# Reading the interface of a minibinder against a Streptomyces peptidase inhibitor

The target was a peptidase inhibitor from Streptomyces, or possibly one domain of it. Its site centered on an exposed β-strand, flanked by aromatic side chains and a short helix.

Target sequence: MLKKIKRTAVALALATGTLAATVATAQAGELGARQGDYAGCKLGYVCMYQNEADWKAGQPSHRWYEYGAHNVNNQYGTKWVFNNQHSGAKARLCFGYNGANCTGLIINSYTVGVADITPINSIKLYQ

Starting sequence of the 75-residue minibinder: MKFELISDDPNLKLTETKISDNIVKIETSEGNSFEVTQSEDGKRFIIKPDKNSLNLVADYQEDGTLKIEVPSSEQ

The two are predicted to dock like this:
């Protein structure tokens, strides 16, 4: 049996986060407002961007929709991977092709992972 | 920005360093690190692990909290 220890951190130095403007919007409506097309990535998709500028411009180089593993070829260096799938869906970086050695970063819905894709050979979309 | 750090290992030390108003670096006593950035519009979190520290699990909650699970090396 594992003992779990929870640590809560408030990362913003400004009191605005602690004075609940963002907390008041933290309900289910806040997640609903985040759902939709974003940064050139259609809702339900995972998108990859070659760099920060492309992320900010909404110009993905790759997009994926279907669950399962998607091989990535000749991708080197740091990429931005945006999971815009519906709530509960995940994108995981896999070191092997076809989802093999799928022990890399797990990117949950509506979250961006910025990682060196050089050792990554596939990205797995799943629930 | 609001987030919660979770670890199964009581001996795992977590160090938080503010990089800017919207960027925090988290370091572990096991040598892993990652940055958490909130986008300018406040609608997205961006997770940048150091050296493909790929065991990290980040989960954006319905209440607006980013829960970050830092895995233990213990078995």
């Amino acid at each position: 049996m594992l003992k779990k220890i929870k640590r809560t951190a408030v990362a913003l130095a400004l009191a605005t986060g602690t004075l609940a403007a963002t907390v008041a919007t933290a309900q289910a409506g806040e997640l609903g407002a985040r759902q939709g097309d974003y940064a050139g990535c259609k809702l339900g998709y995972v998108c990859m961007y070659q760099n920060e500028a492309d992320w900010k411009a909404g110009q993905p180089s790759h997009r994926w929709y279907e669950y399962g593993a998607h091989n990535v070829n000749n991708q080197y260096g740091t990429k931005w991977v945006f999971n815009n799938q519906h709530s509960g869906a995940k994108a995981r970086l896999c070191f092997g092709y076809n989802g093999a050695n799928c022990t890399g970063l797990i990117i949950n819905s509506y979250t961006v992972g910025v990682a060196d894709i050089t050792p990554i050979n596939s990205i797995k979309l799943y629930q | 920005m609001k987030f919660e750090l979770i670890s199964d290992d009581p001996n795992l030390k977590l160090t938080e360093t503010k990089i800017s108003d919207n960027i925090v670096k988290i370091e572990t006593s096991e040598g892993n690190s990652f940055e958490v950035t909130q986008s300018e519009d406040g609608k997205r979190f961006i997770i940048k692990p150091d050296k493909n520290s790929l065991n990290l699990v980040a989960d954006y909650q319905e209440d607006g909290t980013l829960k970050i699970e830092v895995p233990s090396s213990e078995q």

Every structure and binding outcome here came from computation, with nothing measured experimentally.

In the starting model, binder Phe45 and Ile47 in strand 5 formed backbone hydrogen bonds with the target strand carrying Val112 and Val114. The preceding binder loop met target Arg34 and Tyr38, while strand 1 lay along the target's N-terminal segment. Each mutant carried one change and was compared with the parent sequence, meaning the best design up to that point.

## 1. Y60P

Y60P, in strand 6, gave a far better predicted binder and was carried forward. Tyrosine had rested against target Leu31 and Arg34, hydrogen bonding to the latter. Proline instead met target Thr111, while binder Asn52 lost its packing against target Asp116. The compact ring may have let strand 6 settle closer to the target's strand.

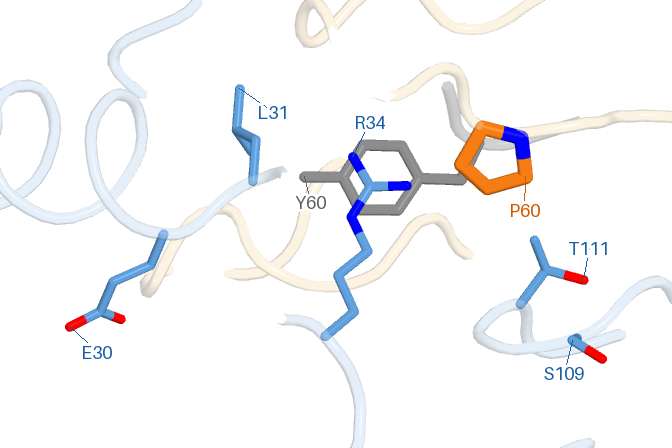
Y60P is shown with the old side chain in gray, the new one in orange, and target residues including Leu31, Arg34 and Thr111 in blue. Throughout, dashed lines are the polar contacts of just the one model drawn; the discussion ignores those that don't recur across predictions.

## 2. Q61W

Q61W was expected to hurt. Glutamine in strand 6 had only grazed target Arg34, and tryptophan found no lasting partner as the binder shifted. The bulky indole apparently had no pocket to fill.

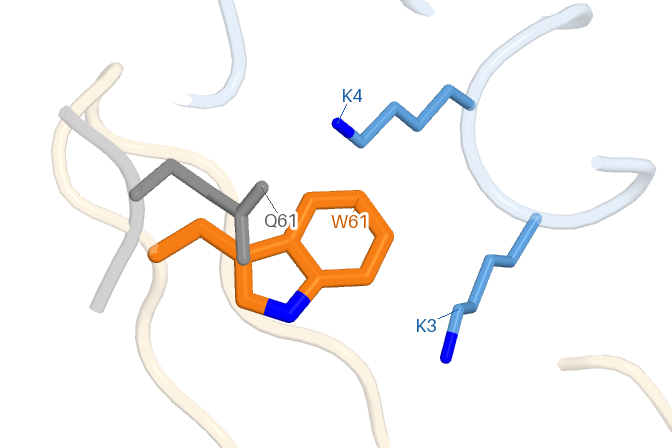
Q61W is shown near target Lys3 and Lys4, with the old binder overlaid on the new pose.

## 3. I46K

I46K was predicted to be strongly deleterious. Isoleucine in strand 5 had nestled against target Trp80 and Val112, whereas the lysine mutant could not be placed reliably. Burying a charge on this nonpolar patch would probably strip away its water without offering a compensating partner.

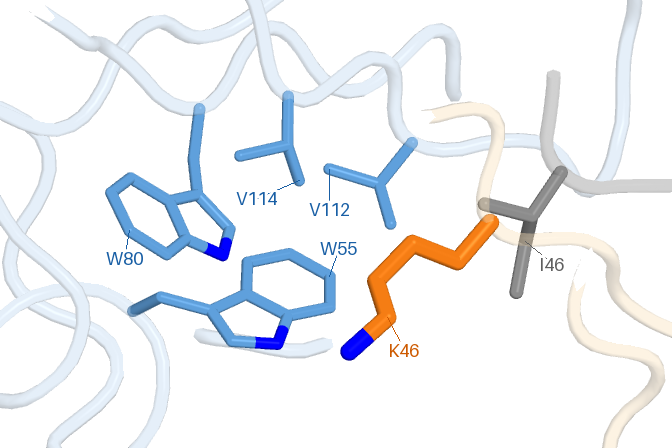
I46K appears with target Trp55, Trp80, Val112 and Val114.

## 4. I6V

I6V was computed to be unfavorable. Isoleucine in strand 1 had brushed target Leu2 and Lys3. With valine, one carbon smaller, the binder moved and that touch disappeared, although so marginal a contact explained little.

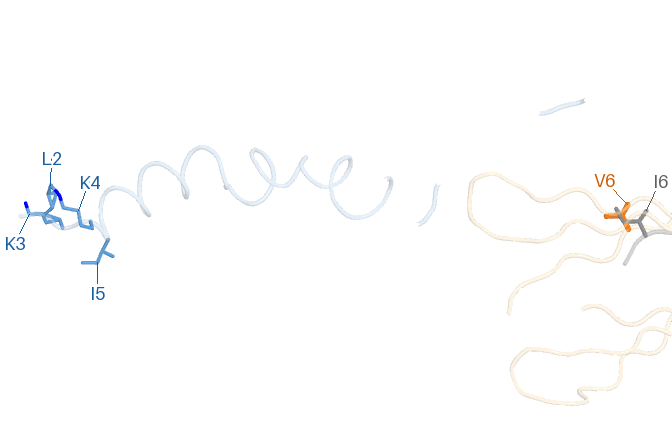
I6V is drawn beside target Leu2, Lys3, Lys4 and Ile5.

## 5. K43N

K43N made a poorer predicted binder. The loop lysine had lain against target Tyr38, while asparagine met target Arg34 in an altered pose. Lysine's long methylene chain may have covered the aromatic ring in a way that a short amide could not.

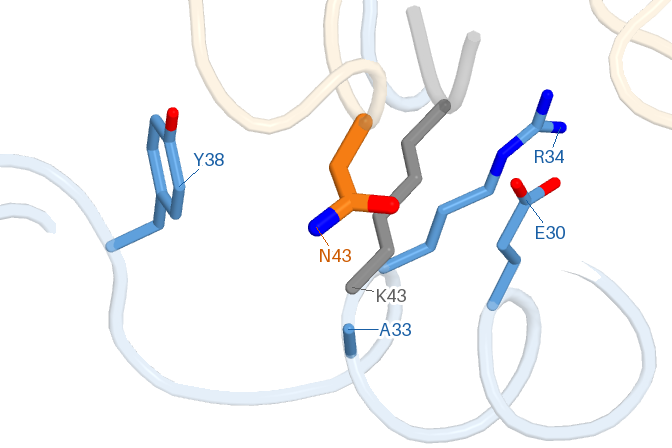
K43N is shown with target Glu30, Ala33, Arg34 and Tyr38.

## 6. F45Y

F45Y was predicted to be neutral, and the parent sequence kept phenylalanine. Both residues made the backbone hydrogen bond to target Val112, despite some movement of the binder. The position seemed to tolerate an added hydroxyl on its ring.

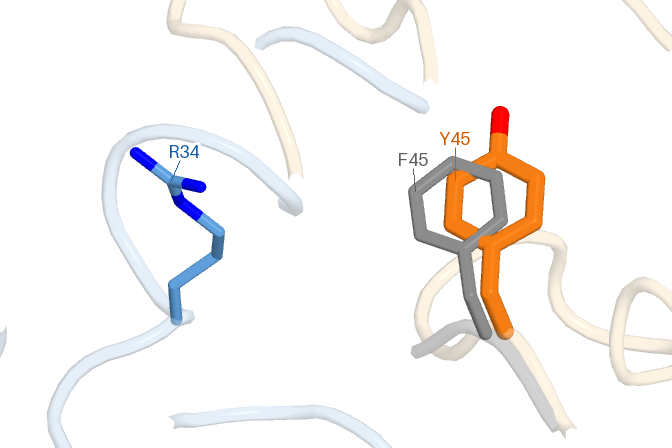
F45Y appears beside target Arg34.

## 7. R44M

R44M was computed to be unfavorable. The loop arginine had hydrogen bonded to the backbone of target Arg34 and lain among target Tyr38, Phe82 and Tyr110. In a shifted pose, methionine kept those aromatic neighbors and added target Trp55, Thr111 and Val112, but lost the hydrogen bond. Broader packing apparently could not replace what the guanidinium group supplied.

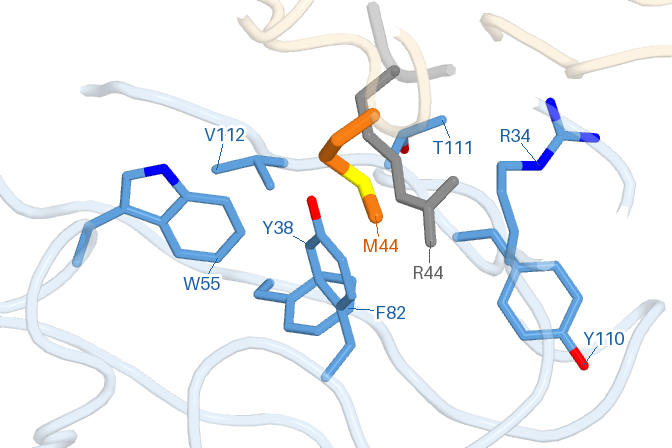
R44M is drawn among target Arg34, Tyr38, Trp55, Phe82, Tyr110, Thr111 and Val112.

## 8. F45I

F45I was expected to hurt. The backbone bond to target Val112 survived, but the binder moved and its Pro60 left target Thr111. Since tyrosine had been tolerated, an aromatic ring here may have supported the interface better than a β-branched side chain.

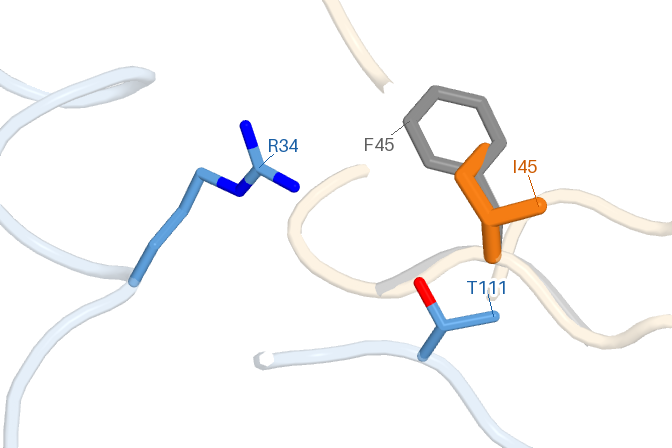
F45I is shown with target Arg34 and Thr111.

## 9. D41P

D41P produced a far poorer predicted binder. The loop aspartate had both touched and hydrogen bonded to target Tyr38, whereas proline contacted target Val23. Proline's side chain cannot accept a hydrogen bond, and its rigidity may also have distorted the loop.

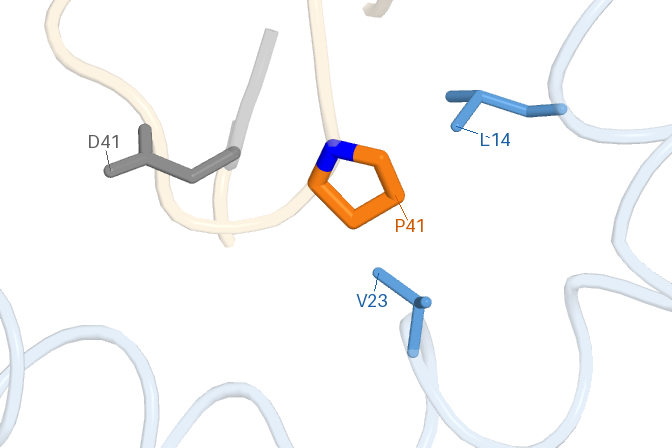
D41P appears with target Leu14 and Val23, with the old binder overlaid on the new pose.

## 10. I23T

I23T was predicted to be beneficial and joined Y60P in the parent sequence. Neither residue at this strand 3 position held a consistent contact with the target, so direct interactions did not explain the gain. The pose changed, perhaps reflecting an adjustment within the binder's own fold.

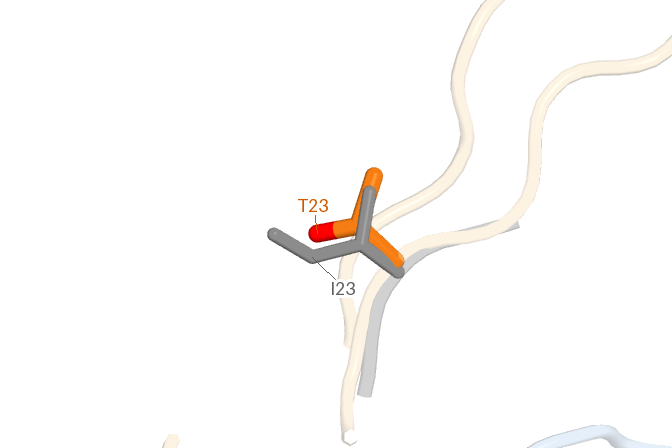
I23T is shown with the old binder overlaid on the new pose and no target residue close enough to draw.

## 11. N55Y

N55Y was computed to be highly unfavorable. The loop asparagine had hydrogen bonded to target Arg92, but tyrosine made no stable contact and the binder shifted. A small amide probably offered an acceptor at a distance that the much longer phenol could not match.

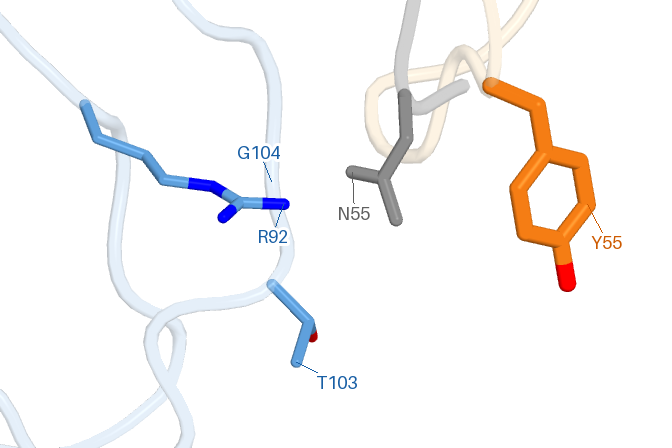
N55Y is drawn near target Arg92, Thr103 and Gly104.

## 12. I47F

I47F was expected to hurt considerably. Backbone hydrogen bonds to target Val112 and Val114 persisted in a changed pose, so the contacts left the penalty unexplained. Possibly the larger ring fitted poorly beside the paired strands, where β-branched isoleucine suited the extended backbone.

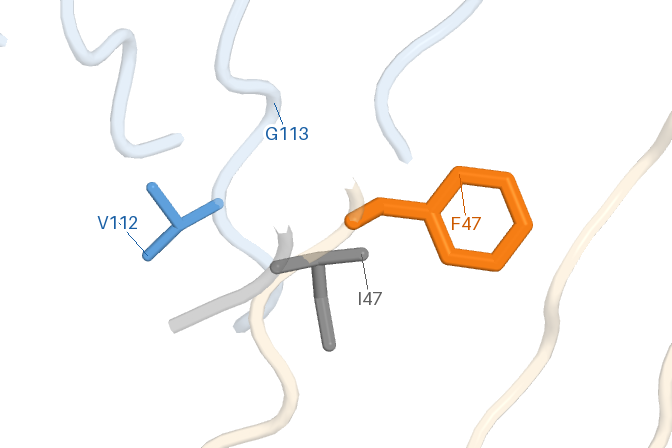
I47F appears alongside target Val112 and Gly113.

## 13. R44K

R44K yielded a poorer predicted binder. Lysine preserved the positive charge and the hydrogen bond to the backbone of target Arg34. As the binder moved, it stayed against target Tyr38 and Phe82 but lost packing with Arg34 and Tyr110. Together with R44M, this suggested that arginine's value lay in combining hydrogen bonding with a broad, flat surface.

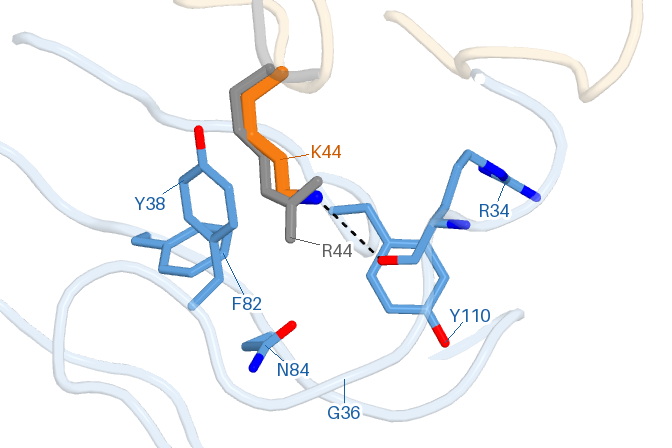
R44K is shown among target residues including Arg34, Tyr38, Phe82 and Tyr110.

## 14. D41R

D41R was predicted to be severely deleterious. Arginine gave up aspartate's interactions with target Tyr38 and only skimmed target Glu30. In the new pose, binder Lys43 and Pro60 left target Tyr38 and Thr111, although binder Val57 reached target Ile106 and binder Asp59 hydrogen bonded to target Asn108. As with proline, losing the acceptor for Tyr38 was a plausible cause.

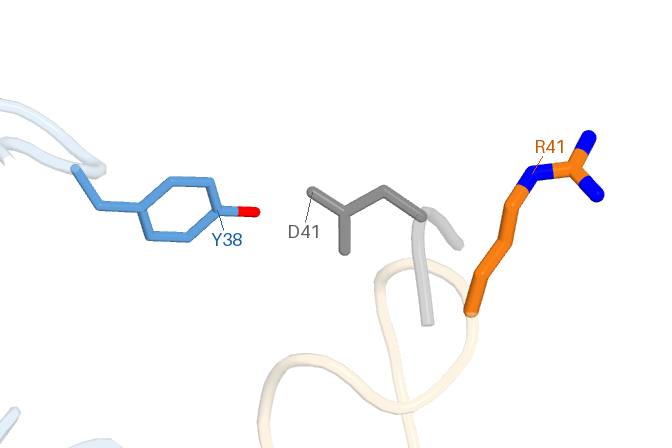
D41R is drawn beside target Tyr38.

## 15. K2M

K2M was computed to be unfavorable. Neither side chain at this strand 1 position engaged the target steadily. The binder shifted and its Val57 met target Ile106, but the contacts offered no clear reason for the decline.

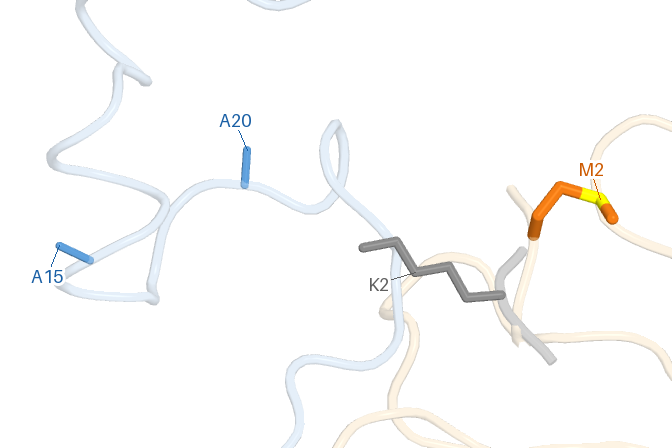
K2M appears with target Ala15 and Ala20.

## 16. P60L

P60L was expected to hurt. Proline's packing against target Thr111 gave way to a glancing contact between leucine and target Tyr110, and binder Arg44 lost Tyr110 as the pose changed. With tyrosine also inferior here, proline's compact shape or constrained backbone seemed more important than hydrophobic bulk.

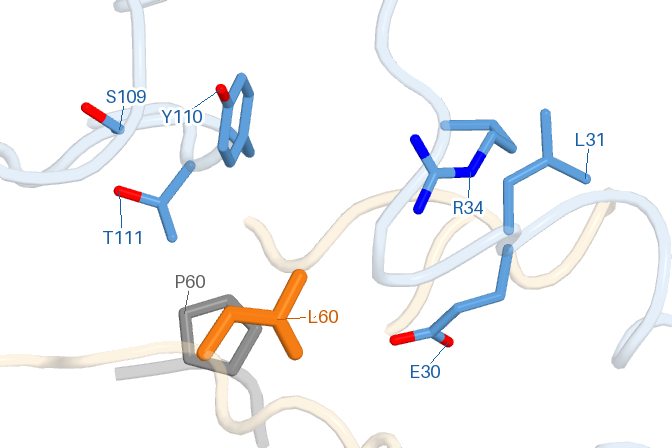
P60L is shown with target residues including Arg34, Tyr110 and Thr111.

## 17. E74Y

E74Y was predicted to be neutral and was not retained. Neither residue, near the binder's C-terminus, had a persistent target partner. A shift in pose added a backbone hydrogen bond between binder Glu62 and target Glu30, without evident benefit.

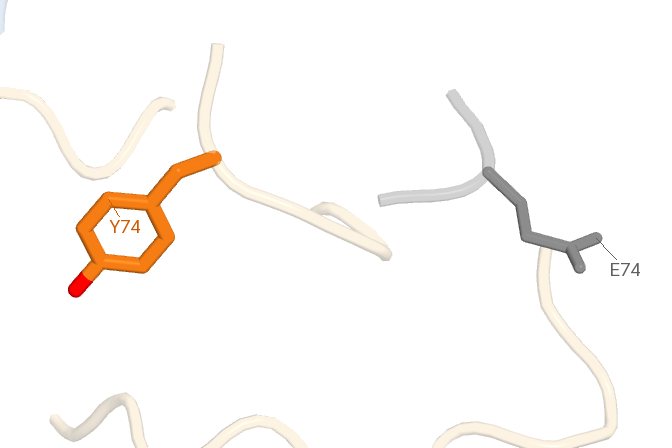
E74Y appears with the old binder overlaid on the new pose and no target residue within drawing range.

## 18. Q61G

Q61G gave a much poorer predicted binder. In the current parent sequence, Gln61 made a backbone hydrogen bond to target Arg34. Glycine only brushed that residue, and binder Pro60 left target Thr111 as the pose moved. Glycine may have loosened strand 6, whereas the earlier tryptophan may have been too large.

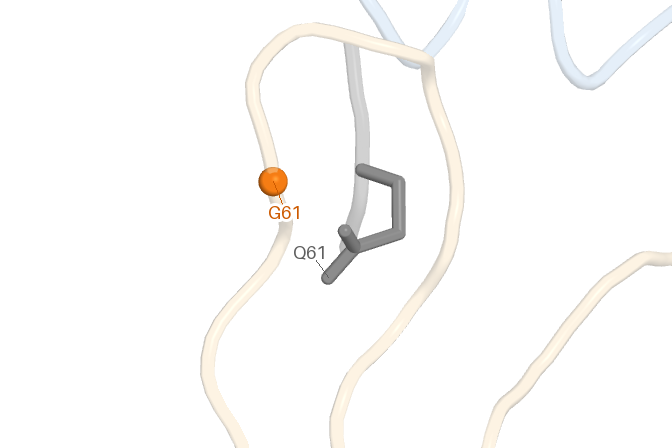
Q61G is shown with no target residue near enough to draw.

## 19. L5Q

L5Q was computed to be strongly unfavorable. Leucine had contacted target Arg7 in the starting design, but by now neither it nor glutamine engaged the target consistently. The binder moved, its Val57 gaining target Ile106 and its Pro60 losing target Thr111. The cause was unclear, though a polar amide might have disturbed the binder's internal packing.

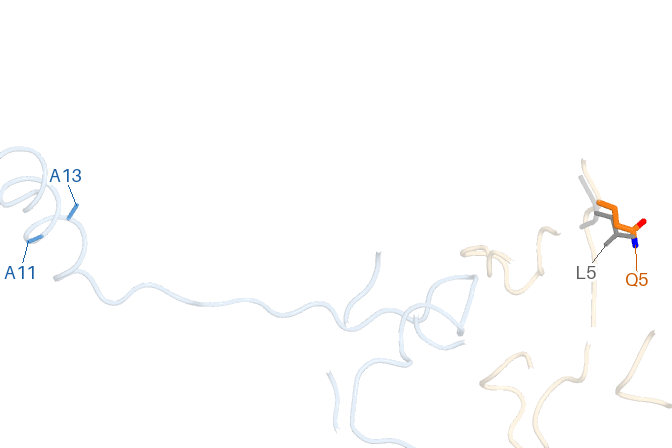
L5Q is drawn with target Ala11 and Ala13.

## What this target wanted from a binder

The best design combined Y60P and I23T. It was a far better predicted binder than the start, with a confidently modelled interface.

Final sequence: MKFELISDDPNLKLTETKISDNTVKIETSEGNSFEVTQSEDGKRFIIKPDKNSLNLVADPQEDGTLKIEVPSSEQ

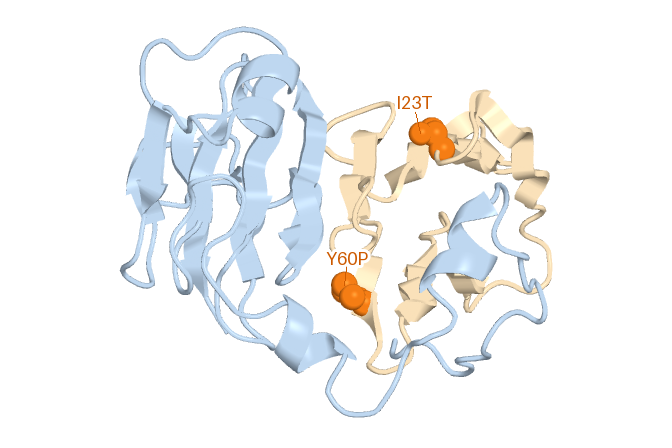
The final complex is shown with the target in pale blue, the binder in pale orange, and the changed side chains, Thr23 and Pro60, as orange spheres.

The predictions favored a binder strand paired with target Val112 and Val114. Along it, they preferred an aromatic residue at 45, nonpolar isoleucine at 46 against target Trp80, and isoleucine over phenylalanine at 47. In the preceding loop, they favored a short acceptor, Asp41, and a long side chain, Lys43, at target Tyr38, with Arg44 both hydrogen bonding and packing among the target's aromatics.

Farther along the binder, the models favored the small amide of Asn55 at target Arg92, compact Pro60 at target Thr111, and Gln61 near target Arg34. Away from firm contacts, they preferred binder Thr23, Lys2, Leu5 and Ile6, for less certain reasons.

The largest predicted penalties came from lysine on the nonpolar patch, replacement of Asp41, aromatic bulk at 47 or 55, glycine at 61 and glutamine at 5. Several poorer mutants gained new contacts, so added contact alone was an unreliable guide to predicted binding.